Mutating a minibinder against dUTPase

The target is dUTPase: MNLKELFEIQAGLDAEILKNHPIQPGEDRLEKKHAALLVELGEMFNEWRAFKFWSNDQTPRKEISCSKCFAKGYIRISFDLEPPKCPACNGKGVIDKVLSELVDCLHFVLSIGLEHEFDTKLNMVIEPILFSRSDDGNNIIAQFIELLKVEWELVGRHYKEGLELFIGFCEMLGYTWEQVREAYLIKNQENHYRQMNGY

The starting minibinder is: ETPEEALRRLKRHGPASLRRLRAKKRELRDRRRALAAAAGGSSAERARLEAEVERAKERIIEVIREIAAEFGPQLYPVFLEDVLF

Backbone model:
Amino acid sequence: MNLKELFEIQAGLDAEILKNHPIQPGEDRLEKKHAALLVELGEMFNEWRAFKFWSNDQTPRKEISCSKCFAKGYIRISFDLEPPKCPACNGKGVIDKVLSELVDCLHFVLSIGLEHEFDTKLNMVIEPILFSRSDDGNNIIAQFIELLKVEWELVGRHYKEGLELFIGFCEMLGYTWEQVREAYLIKNQENHYRQMNGY
Amino acid sequence: ETPEEALRRLKRHGPASLRRLRAKKRELRDRRRALAAAAGGSSAERARLEAEVERAKERIIEVIREIAAEFGPQLYPVFLEDVLF
Repeated sequence: MNLKELFEIQAGLDAEILKNHPIQPGEDRLEKKHAALLVELGEMFNEWRAFKFWSNDQTPRKEISCSKCFAKGYIRISFDLEPPKCPACNGKGVIDKVLSELVDCLHFVLSIGLEHEFDTKLNMVIEPILFSRSDDGNNIIAQFIELLKVEWELVGRHYKEGLELFIGFCEMLGYTWEQVREAYLIKNQENHYRQMNGY
Repeated sequence: ETPEEALRRLKRHGPASLRRLRAKKRELRDRRRALAAAAGGSSAERARLEAEVERAKERIIEVIREIAAEFGPQLYPVFLEDVLF
């Protein structure tokens, strides 16, 4: 149910991107989406940081001061008695950079799924896969490595495993799927605004 | 050779064949979406779009046969299942 909604929203974004950036002769847009997903997974893991044993800063960047509103959570435009919420942090004053980059991954996961027509295969059972060691709890690093190994582009059943690993990865990072879904909807609304205004 | 081993060999040695297959899968996807969007349309419009979907399926099957002939017959059922669902 949540996946159907997300695929529909992503299809709208993909259609707008295609309108502004048509597929060129001989272009394999799927392999480019796969490469983009791998880049975004790396960018997300760089914000998680806990694998960086060589660094003094190994803390996941989940509460970074919002630079748009200077951590205030609102942007004063006039002498209004009630200033509007900062849209960048949704009034919170902080940004979860790990979740933000995870949503960027989700955009490409959904876009690749559309290439495999997973928007019409919703009777298929999708269950999270958590690649964990039973005695040590969740192994986030091992799950990340498994995500990089997935051949997302090749056939639908490889994609399905990747999707299940990705959902499991979100859970291992401490996010409910509803948190991920809400963050995706907010970020997609911002991206649509930027497309309409020439960004 | 297992289907998974044949898929890896195809990926390594047949990237042009994979690109050709993906182009045809995109054509089929676009036709299916056009048909779905016309759910409230006339019988004649829906029949035309259904025929376009069937033609797109035929083009994909031709590419799948070519891939199976060159890279191994075990790939035929793998790609057929992947496309026709």

All structures and binding effects described here are computed predictions, not experimental measurements.

Variant 1. With D to Q at binder position 82, in helix 3, the modelled interface deteriorates. Glutamine still rests against target V155 but loses aspartate's hydrogen bonds to target K121 and the G156 backbone. In helix 1, binder R33 also loses its contacts with target L114 and D119. The starting sequence remains the working design.

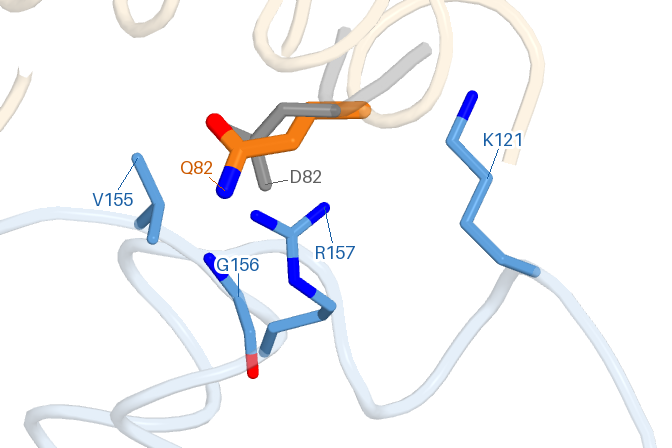
D to Q at position 82 near target K121, V155 and G156, with the old side chain gray, the new one orange and target residues blue. In every panel, a dashed line is a polar contact in that particular model; the description keeps to bonds found in a majority of the models.

Variant 2. Changing R to L at position 22, in helix 1, makes the modelled interface deteriorate. Leucine keeps the contact with target L30 but cannot replace arginine's salt bridge to target D28, suggesting that this site needs polarity as well as packing. Arginine stays.

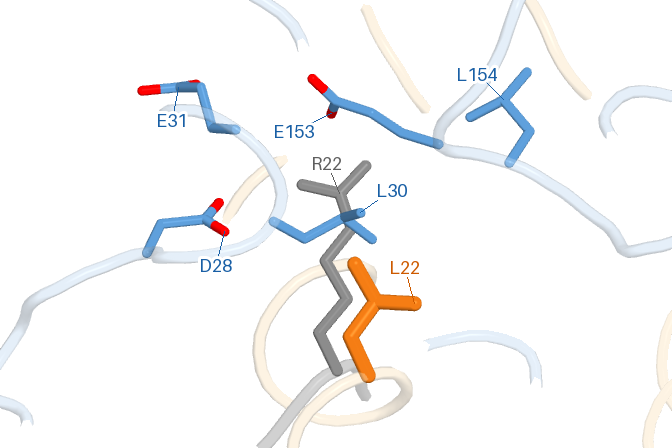
R to L at position 22, beside target D28, L30 and E153.

Variant 3. Three helix 1 mutations come together: R to E at position 22, R to K at 26 and R to S at 33. The modelled interface deteriorates sharply, and the binder cannot be placed reliably. Binder R22 and R33 pair with target D28 and D119 in the working design, so lost charge complementarity is a plausible cause. None of the mutations is kept.

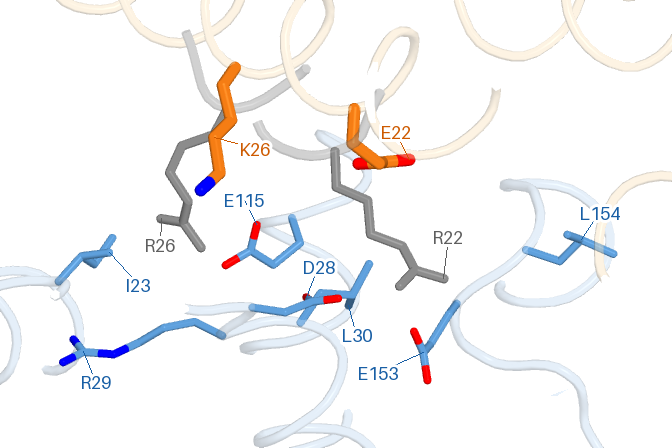
R to E at position 22 and R to K at 26, with target I23, D28 and E115.

Variant 4. After K to R at position 25, in helix 1, the modelled interface improves. Lysine only grazes target H116, whereas arginine lies against it, hydrogen-bonds to its backbone and forms a salt bridge with target E117. The broader guanidinium group apparently gains enough to offset the nearby positive charge of target K121 and the loss of binder R33's contacts. This becomes the working design.

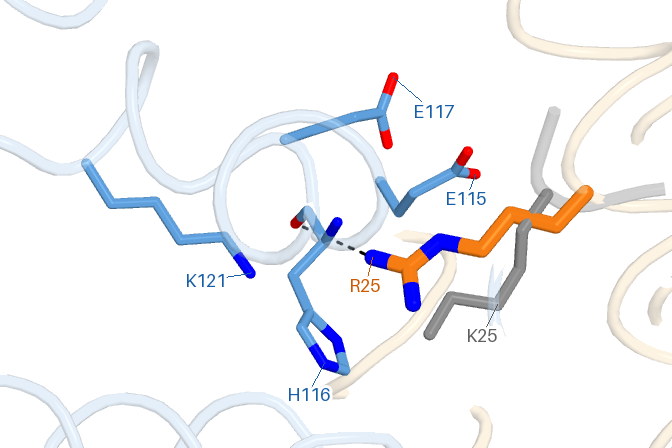
K to R at position 25, near target H116, E117 and K121.

Variant 5. Helix 1 receives P to R at position 15 and R to H at 22, and the modelled interface improves. Where proline has no stable contact, R15 forms salt bridges with target E31 and E153. H22 trades the salt bridge to target D28 for a hydrogen bond, keeps the bond to the target E153 backbone, and nestles against both residues and target L30. Either mutation could be responsible, and both are carried forward.

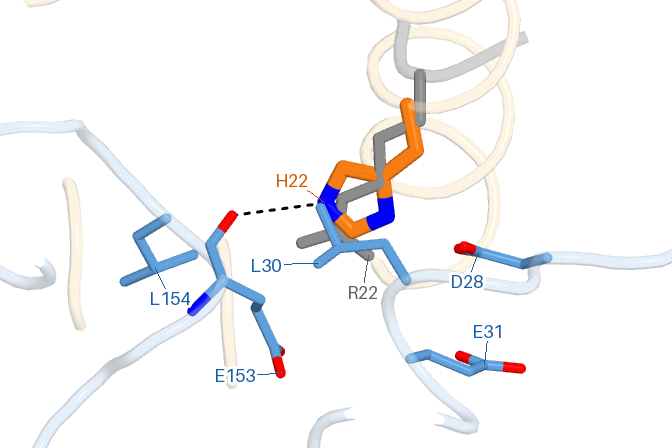
R to H at position 22, among target D28, L30 and E153.

Variant 6. With R to N at position 25 and R to T at 26, the modelled interface deteriorates greatly. N25 loses the hydrogen bond to target H116. T26 only brushes target I23 and E115, where arginine provides packing and a salt bridge, respectively. These neutral side chains are probably too short, and both arginines stay.

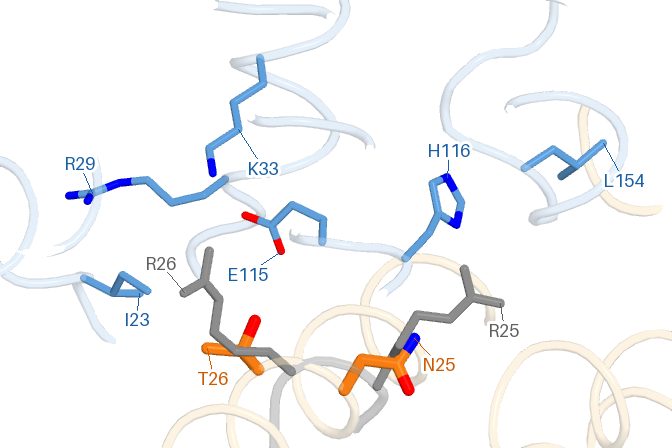
R to N at position 25 and R to T at 26, with target I23, E115 and H116.

Variant 7. Pairing R to Y at position 15 with R to H at 29, also in helix 1, makes the modelled interface deteriorate markedly. Y15 hydrogen-bonds to target E31, and H29 touches target L114, E117 and D119, but the salt bridges from these positions to target E31, E153 and E115 disappear. Neutral contacts seem a poor substitute on this acidic surface. Neither mutation is retained.

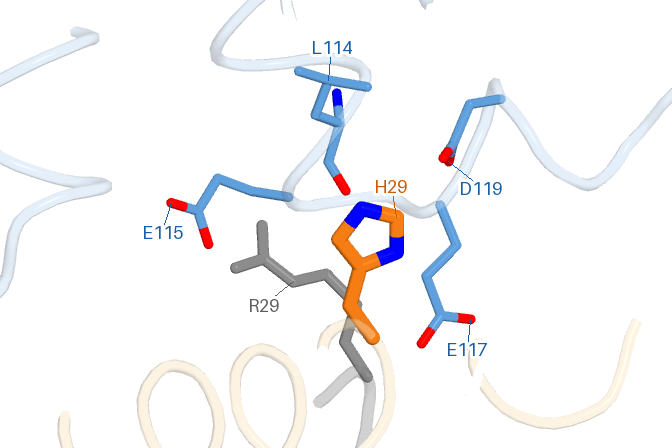
R to H at position 29, near target L114, E115, E117 and D119.

Variant 8. The mutations are E to Y at position 4, R to F at 29 and R to N at 32, all in helix 1. The modelled interface deteriorates steeply. Y4 loses glutamate's links to target R157 and H158, F29 gives up the salt bridge to target E115, and N32 holds target E117 by a hydrogen bond instead of a salt bridge. Each removes a charge pair, so their effects cannot be separated. The working design is unchanged.

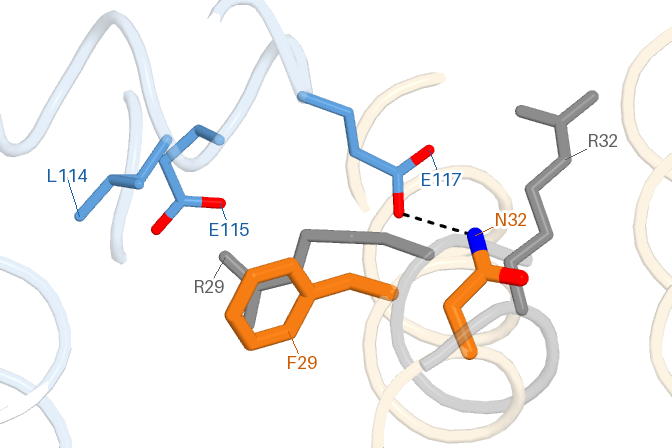
R to F at position 29 and R to N at 32, beside target L114, E115 and E117.

Variant 9. When helix 1 takes R to A at position 19, R to K at 32 and R to E at 33, the modelled interface deteriorates. K32 preserves the salt bridge to target E117, but A19 loses the one to target E31. E33 cannot pair with target D119, as R33 again does in the working design. These lost pairs may explain the result, and the variant is dropped.

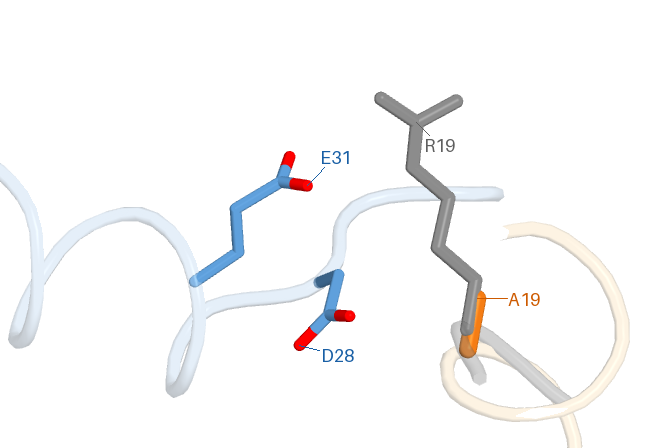
R to A at position 19, with target D28 and E31.

Variant 10. With H to E at position 22 and R to F at 29, the modelled interface deteriorates severely. No trustworthy binding arrangement emerges, so new contacts cannot be read. Repulsion from target D28 and E153 would fit both variants carrying E22, though neither isolates it. Both mutations are discarded.

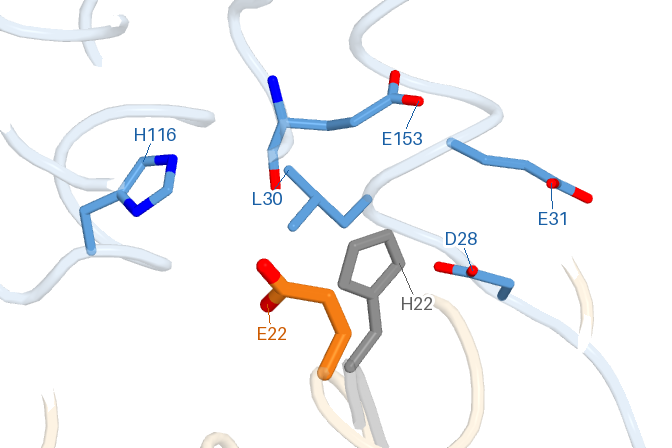
H to E at position 22 near target D28, L30 and E153, with the variant overlaid on the earlier design's pose.

Variant 11. This variant combines L to F at position 7, K to Y at 11 and R to M at 26, all in helix 1. The modelled interface deteriorates sharply, leaving the binder's placement uncertain. Removing the charges that pair binder K11 with target E151 and binder R26 with target E115 may contribute, as may extra bulk beside target V155. The working design stands.

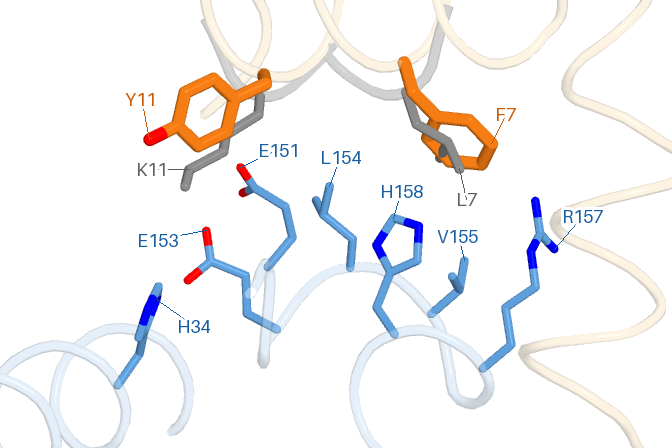
L to F at position 7 and K to Y at 11 near target E151 and V155, with the variant overlaid on the earlier design's pose.

Variant 12. Following P to L at position 3, L to E at 7 and L to A at 18, in helix 1, the modelled interface deteriorates greatly. Position 3 still grazes target R157, and position 18 still touches target L154. E7 exchanges packing against target V155 for a salt bridge to target R157. The binder shifts, and its E4 and K11 lose their bridges to target R157 and E151. The new charge pairs apparently do not compensate, and nothing is kept.

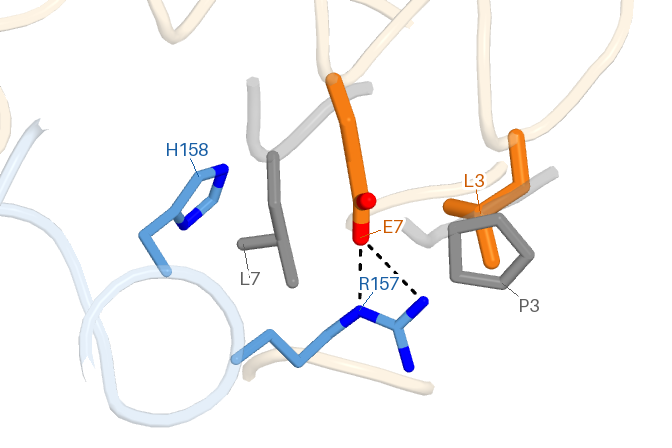
L to E at position 7 and P to L at 3 near target R157 and H158, with the old binder overlaid on the new pose.

Variant 13. The mutations are L to I at position 7 in helix 1, V to L at 78 in helix 3 and F to W at 85 in the terminal loop. The modelled interface improves. Position 7 moves its contact from target V155 to L154, L78 settles against target V155, which valine only skims, and W85 gains a contact with target K121. Binder E81 also replaces binder E4 as the partner of target R157. Fuller hydrophobic packing is a likely explanation, and all three mutations enter the working design.

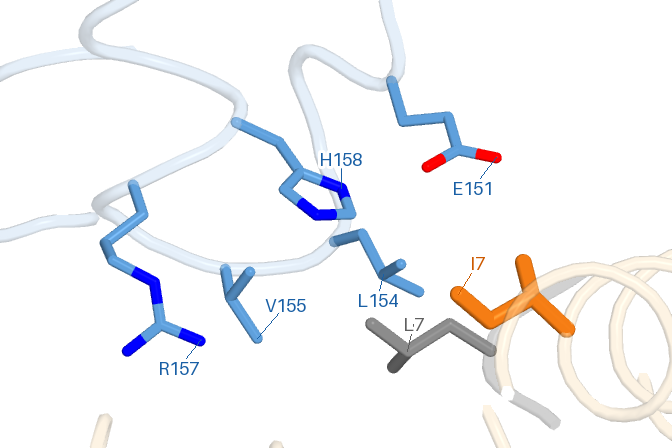
L to I at position 7, beside target L154 and V155.

Variant 14. With R to A at position 19 and R to K at 25, the modelled interface is essentially unchanged. A19 loses the salt bridge to target E31, while K25 hydrogen-bonds to target H116 instead of the backbone of target E153 and L154. The contacts do not clearly explain why lysine now serves as well as arginine. Both arginines remain.

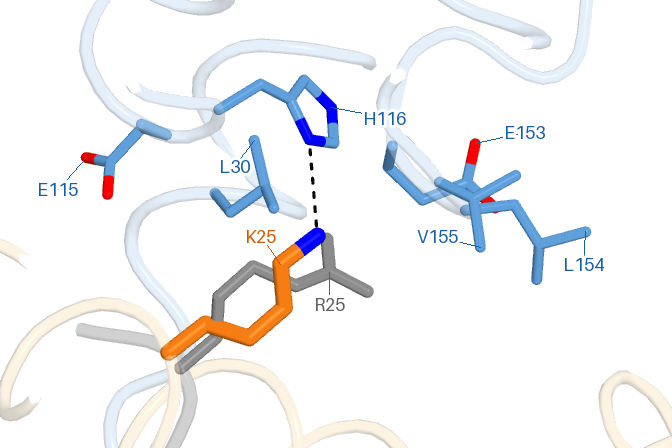
R to K at position 25, with target H116, E153 and L154.

Variant 15. Changing W to Y at position 85 leaves the modelled interface about the same. Tyrosine loses the contact with target K121, while binder R15 regains a salt bridge to target E153. Tryptophan's contact therefore seems dispensable, though W85 stays.

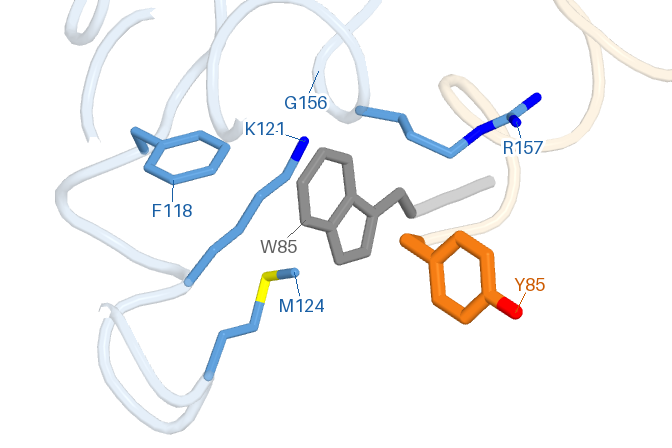
W to Y at position 85, near target F118, K121 and M124.

The best design is variant 13, whose modelled interface improves greatly on the starting one and is predicted with confidence. It carries the new residues I7, R15, H22, R25, L78 and W85: ETPEEAIRRLKRHGRASLRRLHAKRRELRDRRRALAAAAGGSSAERARLEAEVERAKERIIEVIREIAAEFGPQLYPLFLEDVLW

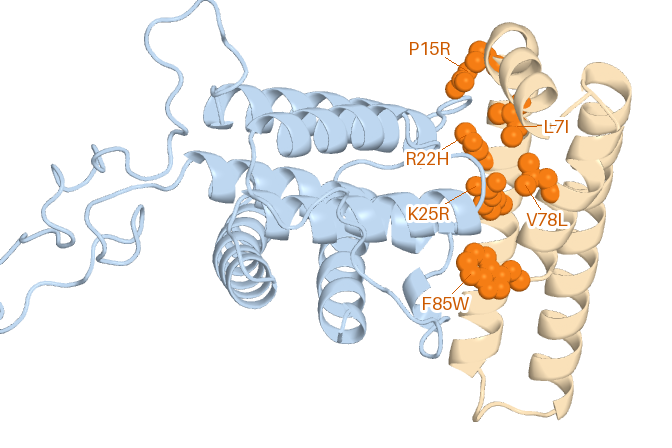
The final complex, with the target pale blue, the binder pale orange and side chains that differ from the start as orange spheres.

The predictions favor long, positively charged side chains along helix 1, facing the target's acids: binder K11 to target E151, R15 and R19 to E31, R26 and R29 to E115, R32 to E117, and R33 to D119. Most were changed only in groups, so their individual importance is uncertain, and R19 appears replaceable. Binder position 22 suits a residue such as histidine that can both hydrogen-bond to target D28 and touch target L30, while position 25 suits a long hydrogen-bond donor.

Around target L154 and V155, the models favor hydrophobic side chains at binder positions 7, 78 and 79, flanked by E81 pairing with target R157 and D82 bonding to the target G156 backbone. Position 85 accepts either tryptophan or tyrosine. The predictions argue against leucine at 22 and glutamine at 82. Combined mutations also suggest avoiding acids at 7, 22 and 33, and neutral replacements for the arginines at 15, 25, 26 and 29.